Q: How does a nanobody grip a surface where acidic side chains, histidines and small nonpolar patches lie side by side, mostly on β-strands? That is the problem posed by this site on a bacterial DUF4926 domain-containing protein.

The target is: MRFELYTDVTLACDLPEHRLRRGDIVKLVEHHVAPDGTEGYSIEVFTALGSTLTVTTVPANALEALRQDEVLCARML

The starting nanobody, numbered sequentially rather than by an antibody scheme, is: QLQLVESGGGLVQAGGSMRLSCAASRNDDPSSMGWHRQAPGKQRELVAKIYGGPPEHADSVKGRFTISRDNTKNTVYLQMNSLKVEDTAVYYCAAFLDSEFIQYWGQGTQVTVSS

The predicted pose of the binder on its target:
């Protein structure tokens, strides 16, 4: 399992169908492995005030770990 | 689109029991079916799932909740016994289709446990 469940990570790419962009913070809620070994996660995305914006499934390569040199920022949808 | 229809939620006294049901709209044979819950102010958490082998249950519900699946009806159940106020949450049915690499979610059913 590449990422720890119930932790925050960032998107490595835009998901325009969900109004999400690279760098957005997402929370990992379930891990999936397809028969061919492809790894993915269901992610939950929250607004700044804590309501759920969307829940969707992405491949693991669409995710990146948070880094020590990153600062959280708010952006408008 | 696979649709998941939950039923069985509501209000229950602490120490009581409740059974949730979730039926899939198509016979797509999801590789897994399960239940998540979301308490106020918390993220969704897996409660239980069935995936090809023995059922998995979260540590917080082991011995109290039991997931089962009726393959002939494409339906999953969650039997919840010895309910606690801490079990109060919206419960979401989930199904993962590995052929599409997509997890589908129900709309959720409220379970409220009163002391």
């Amino acid at each position: 399992m590449r990422f720890e469940l119930y932790t925050d990570v960032t998107l490595a790419c835009d998901l325009p169908e969900h109004r999400l962009r690279r760098g957005d913070i997402v929370k990992l809620v379930e891990h999936h492995v397809a028969p061919d070994g492809t790894e993915g996660y269901s992610i939950e995305v929250f607004t700044a005030l804590g309501s759920t914006l969307t829940v969707t499934t992405v491949p693991a390569n669409a995710l990146e770990a948070l880094r020590q040199d990153e600062v959280l920022c708010a952006r408008m949808l | 689109q696979l649709q998941l229809v939950e039923s069985g939620g509501g209000l229950v006294q602490a120490g009581g029991s409740m059974r949730l049901s979730c039926a899939a709209s198509r016979n797509d044979d999801p590789s897994s079916m399960g239940w998540h819950r979301q308490a106020p102010g918390k993220q969704r958490e897996l409660v239980a799932k069935i995936y090809g082998g023995p059922p998995e249950h979260a540590d917080s519900v082991k011995g109290r909740f039991t997931i089962s699946r009726d393959n002939t009806k494409n339906t999953v159940y969650l039997q919840m016994n010895s309910l606690k106020v801490e079990d109060t949450a919206v419960y979401y049915c989930a199904a993962f289709l590995d052929s599409e690499f997509i997890q589908y979610w129900g709309q959720g059913t409220q379970v409220t446990v009163s002391s």

A: It has to find partners for the polar groups it buries while fitting the nonpolar ones closely. Every structure and every effect on binding discussed here comes from computation, not experiment. Each variant is compared with the working design, the best so far, beginning with this nanobody.

Q: In the binder's CDR3, Q103 hydrogen-bonds to target E30, H32 and S42, lies against H32, and has a backbone hydrogen bond with target T57. True or false: Q103→L would boost affinity.

A: False; predicted affinity falls sharply, and no reliable bound arrangement emerges. Leucine is similar in size, but its side chain cannot hydrogen-bond, which probably leaves the target's polar groups unsatisfied.

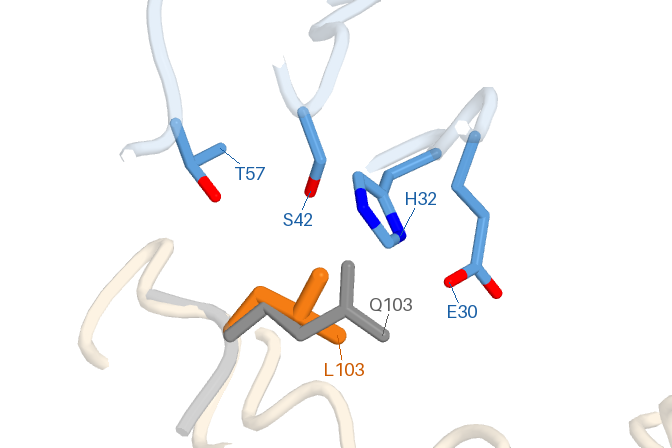
Binder Q103→L, with the old side chain gray, the new one orange, and target E30, H32, S42 and T57 blue. The close-ups each come from a single predicted structure, whose polar contacts are dashed; some don't hold up in repeat predictions, and the text doesn't count them.

Q: Would Q103→F, putting a ring among those same partners, hurt the binder's grip?

A: Yes, modelled binding is far weaker, with no dependable placement. A ring might stack on target H32, but that apparently cannot replace the amide's hydrogen bonds.

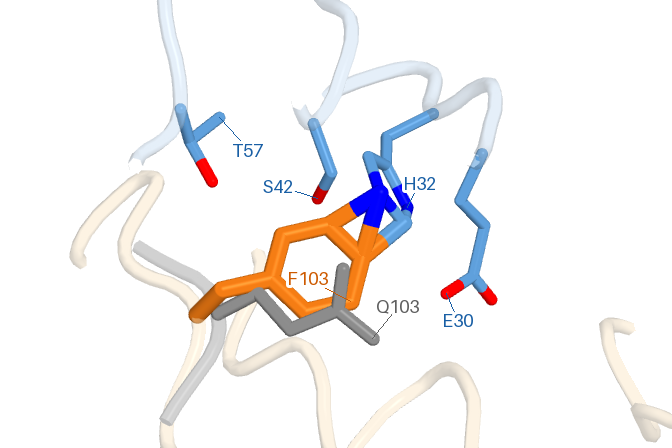
Binder Q103→F with target E30, H32, S42 and T57.

Q: D98, also in CDR3, rests against P35 in a target loop. Would D98→L likely compromise the hold?

A: Yes, severely, by prediction. The binder's position becomes uncertain, so contacts offer no explanation; perhaps a branched, greasy side chain fits this spot poorly.

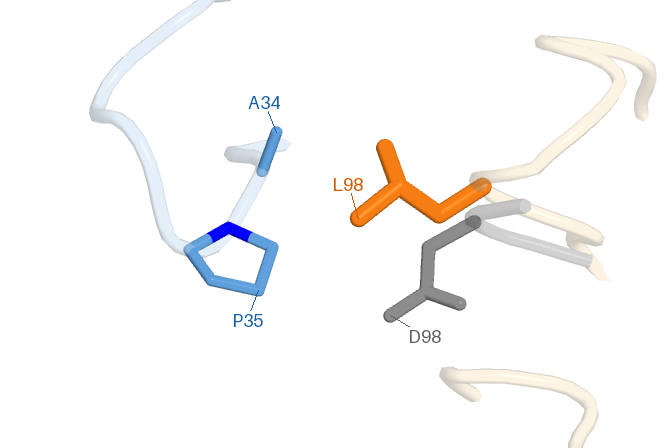
Binder D98→L beside target A34 and P35.

Q: CDR3's F96 leans on target H32. What is the expected outcome of F96→V?

A: Probably much diminished binding, without a credible complex. Valine may be too short to cover the histidine as a phenyl ring does.

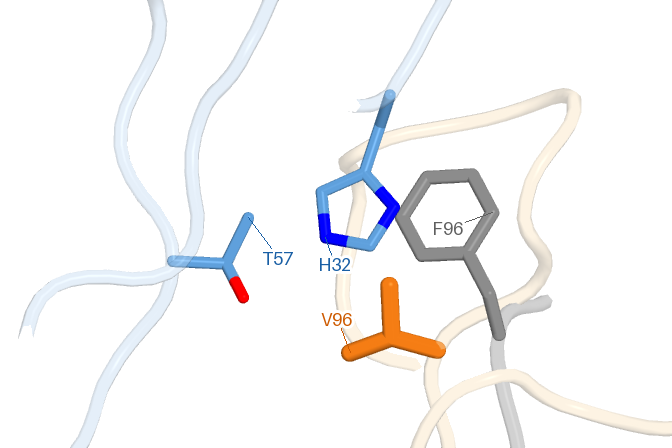
Binder F96→V with target H32 and T57.

Q: Does the binder lose affinity with F96→R, which offers target H32 a longer, charged neighbour?

A: Yes, a large loss is predicted, and the geometry is unresolved. Reach alone seems insufficient, and burying a charge here may be costly.

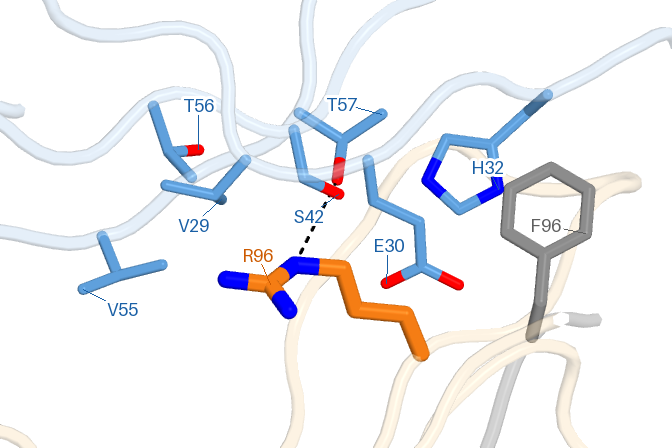
Binder F96→R amid target residues including E30, H32, S42 and T57.

Q: P54 in CDR2 has no consistent target contact, while binder Q103 bonds to target E30, H32 and S42. True or false: P54→T with Q103→L would raise affinity.

A: False; computed affinity drops steeply, with no trustworthy complex. Q103→L does that alone, so little can be said about threonine.

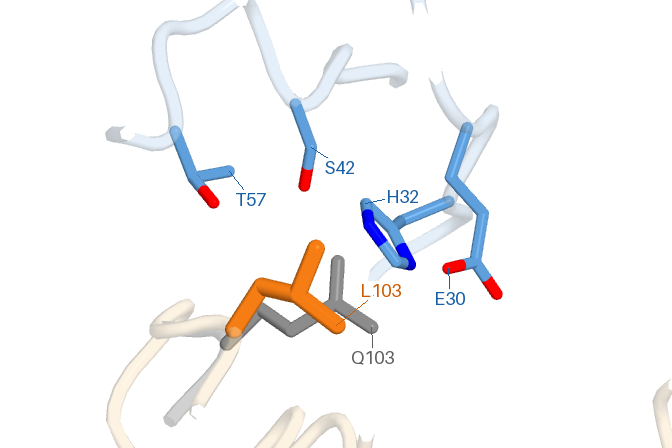
Binder Q103→L near target E30, H32, S42 and T57.

Q: CDR3's F101 lies over target A34, G40 and T57, and binder F96 meets target H32. Would F96→T with F101→R hurt the grip?

A: Yes, it should weaken greatly, and the binder finds no clear seat. Removing both rings plausibly strips away nonpolar packing, though their shares cannot be separated.

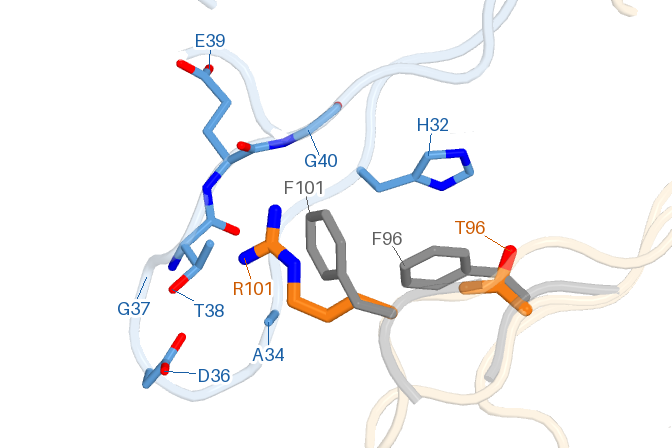
Binder F96→T and F101→R, overlaid on the earlier design's pose, with target residues including H32, A34, E39 and G40.

Q: Would F96→L, keeping a sizeable hydrophobic group next to target H32, compromise the hold?

A: Yes, the predicted hold is far weaker, with no settled arrangement. Together with valine and arginine, this suggests that the flat aromatic shape matters beyond hydrophobicity.

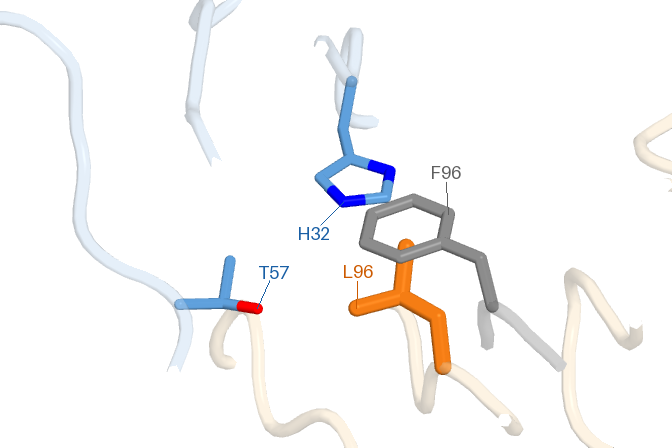
Binder F96→L with target H32 and T57.

Q: K49 in CDR2 forms a salt bridge with target E30, and binder D98 touches target P35. What is expected from K49→N with D98→V?

A: Probably far poorer binding. No convincing complex appears. Asparagine cannot supply the salt bridge, and valine may share leucine's difficulty at position 98; either could be responsible.

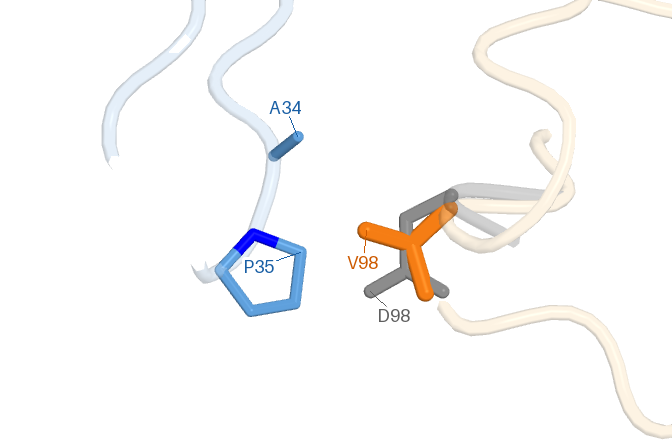
Binder D98→V, superimposed on the earlier design's pose, beside target A34 and P35.

Q: Binder F101 covers target A34, G40 and T57, while its neighbour I102 only grazes T57. Does F101→T with I102→L lose affinity?

A: Yes, a great deal in the prediction, which leaves the binding mode unclear. Losing the broad ring is the likelier cause, but neither substitution is isolated.

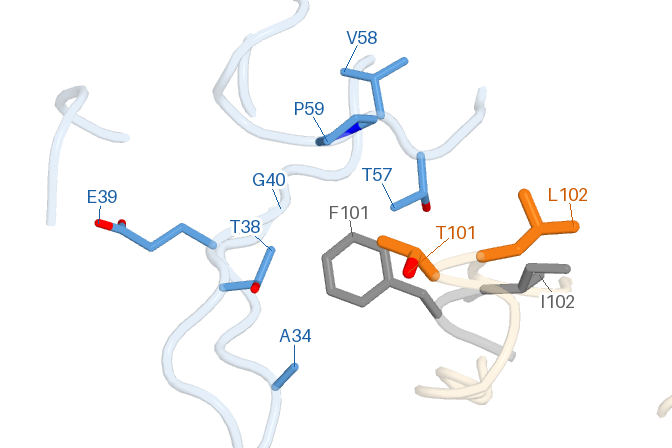
Binder F101→T and I102→L with target residues including A34, G40 and T57.

Q: K49→Q alters the binder's salt-bridge partner for target E30, and I102→T its faint contact with target T57. True or false: together they would boost affinity.

A: False; modelled affinity is much lower, without a reliable placement. Both designs that neutralize K49 fare badly, hinting that its charge matters, although each carries a second substitution.

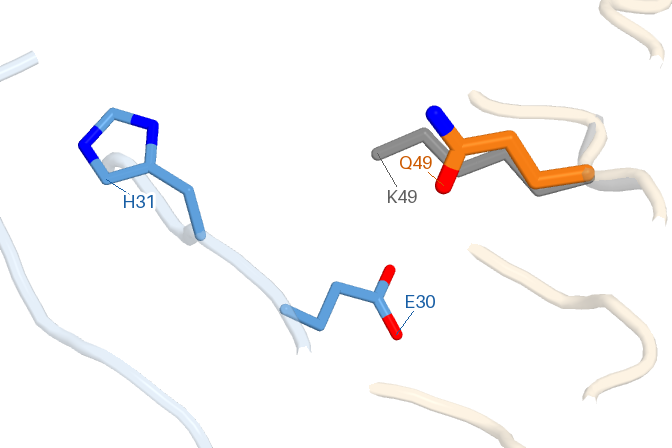
Binder K49→Q, set onto the earlier design's pose, with target E30 and H31.

Q: The binder's H57, in CDR2, has no lasting contact. Would H57→Y hurt the grip when paired with Q103→L, at the position facing target E30, H32 and S42?

A: Yes, expected binding is far weaker and the complex ill-defined. Tyrosine apparently cannot offset the missing glutamine.

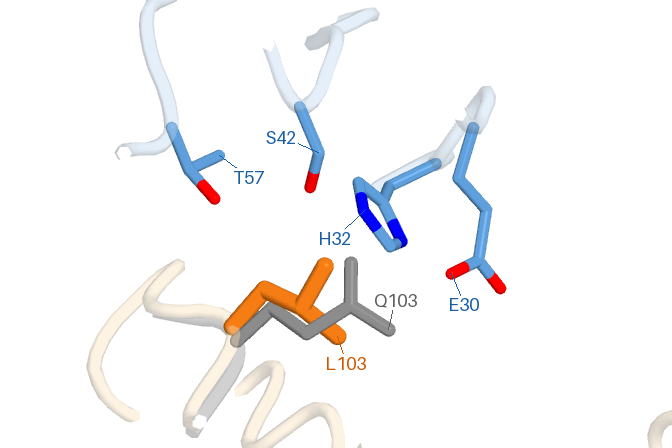
Binder Q103→L among target E30, H32, S42 and T57.

Q: Would the same H57→Y compromise the hold alongside D98→S, at the binder's contact with target P35?

A: Unlikely; the predicted hold stays about the same. Y57 makes no regular contact, S98 touches target A34 and P35, and binder K49 gains a hydrogen bond to the backbone of target H31. Position 98 seems to accept a small polar residue without a charge. Neither substitution is kept, so the starting nanobody remains the working design.

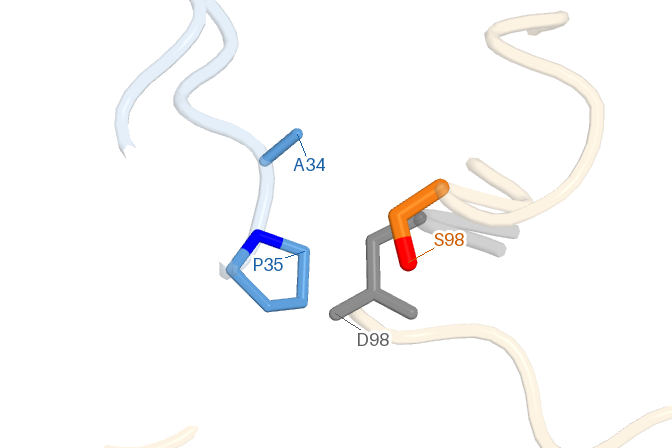
Binder D98→S beside target A34 and P35.

Q: F101→A trims the binder's ring over target A34, G40 and T57, while Q103→K replaces the amide bonded to target E30, H32 and S42. What is the expected outcome?

A: Probably greatly reduced binding, with no well-defined complex. Lysine could in principle pair with E30, but any benefit seems outweighed by losing the ring, the amide or both.

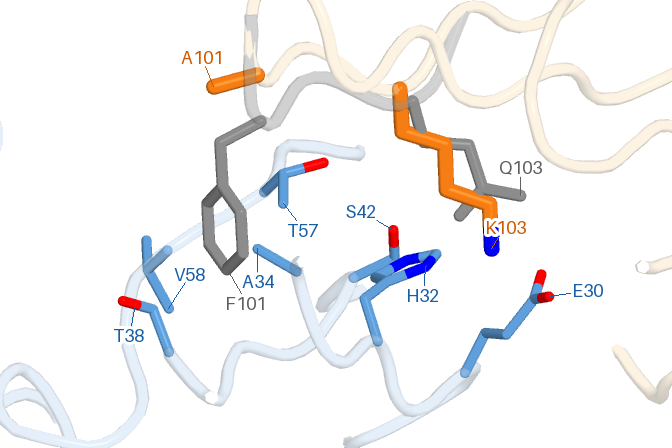
Binder F101→A and Q103→K, overlaid on the earlier design's pose, with target residues including E30, H32, A34 and S42.

Q: Neither S31 in CDR1 nor P54 in CDR2 consistently touches the target. Does S31→D with P54→S lose affinity?

A: No, it gains a great deal of predicted affinity, and both substitutions enter the working design. Neither new residue makes a stable contact. Elsewhere, binder F101 adds packing against target H32 and E39, while Q103 loses its hydrogen bond to H32. An indirect effect on loop shape is possible, but the contacts do not clearly explain the gain, and neither substitution can be credited alone.

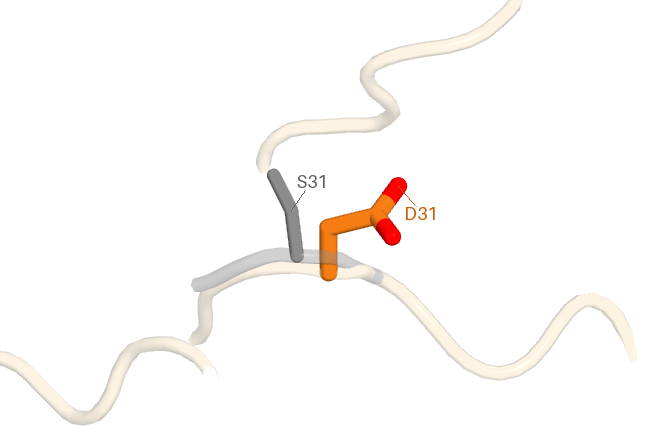
Binder S31→D, with no target residue near enough to draw.

Q: On that background, F96→Y adds a hydroxyl to the ring against target H32. True or false: it would boost affinity.

A: False; computed affinity goes down, so phenylalanine stays. Y96 still meets H32, but binder F101 leaves target H32, T38 and T57 and picks up P59. Accommodating the hydroxyl may disturb how the two rings sit.

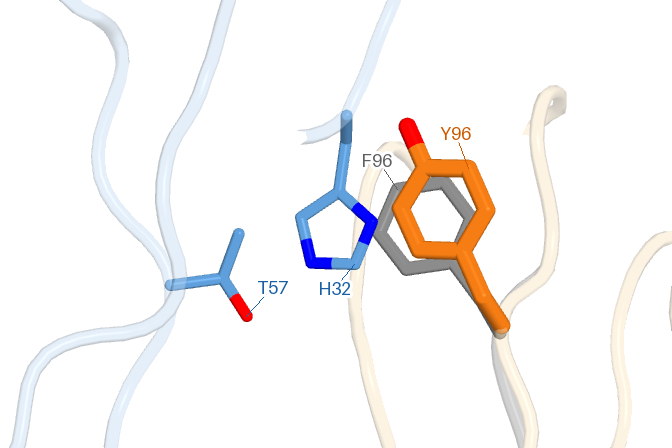
Binder F96→Y with target H32 and T57.

Q: Would F96→N with I102→S hurt the grip, making both the binder's contact with target H32 and its light touch on target T57 small and polar?

A: Yes, binding is predicted to weaken drastically, with no dependable structure. That fits the other designs lacking a ring at position 96, though serine may contribute.

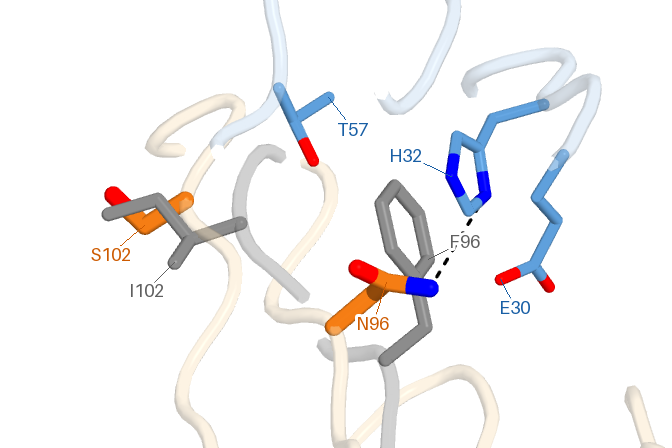
Binder F96→N and I102→S with target E30, H32 and T57.

Q: Binder Q103 now hydrogen-bonds to target E30 and S42, rests on H32 and keeps its backbone bond with T57. Would Q103→T compromise the hold?

A: Yes, the modelled hold is far weaker. Threonine hydrogen-bonds to target H32, S42 and T57, but not E30. Binder R44 also loses its salt bridge and packing with target E44, and F101 its contact with target E39. Polarity alone seems inadequate; glutamine's length probably lets it reach E30.

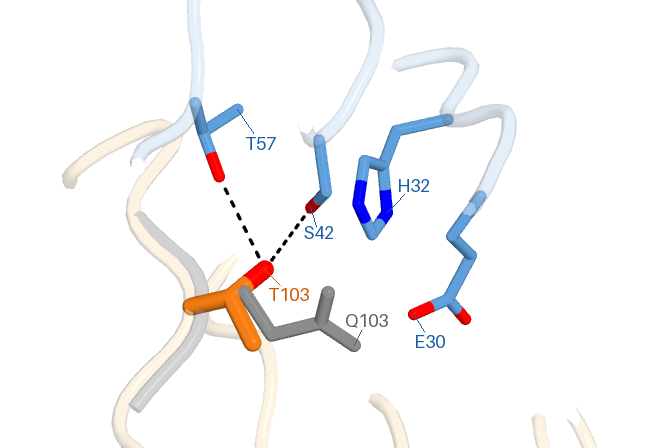
Binder Q103→T with target E30, H32, S42 and T57.

Q: Binder I102 just brushes target T57. What is the expected outcome of I102→K?

A: Probably improved binding, so it joins the working design. Lysine also only skims T57, while binder R44 loses its salt bridge and packing with target E44, and Q103 stops resting on target H32. These contacts do not explain the gain. Lysine may simply suit an exposed position near an acidic surface.

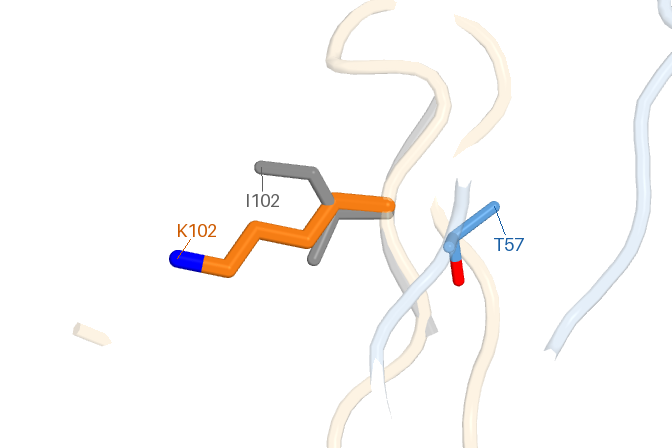
Binder I102→K beside target T57.

Q: Which design ranks best overall?

A: The one carrying S31→D, P54→S and I102→K. Its predicted binding is far better than the starting nanobody's, with moderate confidence in the modelled interface.

Its sequence is: QLQLVESGGGLVQAGGSMRLSCAASRNDDPDSMGWHRQAPGKQRELVAKIYGGSPEHADSVKGRFTISRDNTKNTVYLQMNSLKVEDTAVYYCAAFLDSEFKQYWGQGTQVTVSS

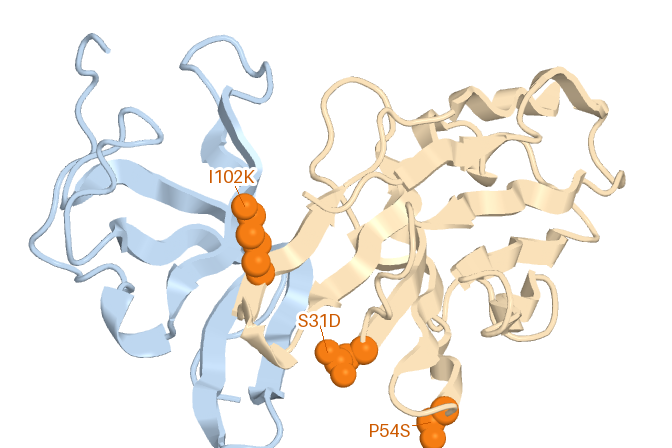
The whole final complex, with the target pale blue, the binder pale orange, and side chains that differ from the start as orange spheres.

Q: What does this target want from a binder?

A: The predictions favor a CDR3 with two phenyl rings and a long amide: F96 against target H32, F101 spread over the target patch around A34, G40 and T57, and Q103 bonding to target E30 and S42. Positive K49 opposite E30 also looks useful, though the evidence for K49 and F101 comes from paired substitutions.

The framework supplies contacts that no substitution tests. Binder H36 bonds to target E30, binder Q38 and R44 to target E44, binder Q43, E45 and L46 gather around target Y6, and binder W105 covers target V55.

Away from the main contacts, the predictions favor binder D31 and S54 together, and lysine at 102. They favor keeping position 98 small and polar, and argue against branched hydrophobic residues there, against hydrophobic or shorter replacements for Q103, and against removing the ring of F96 or even adding a hydroxyl to it.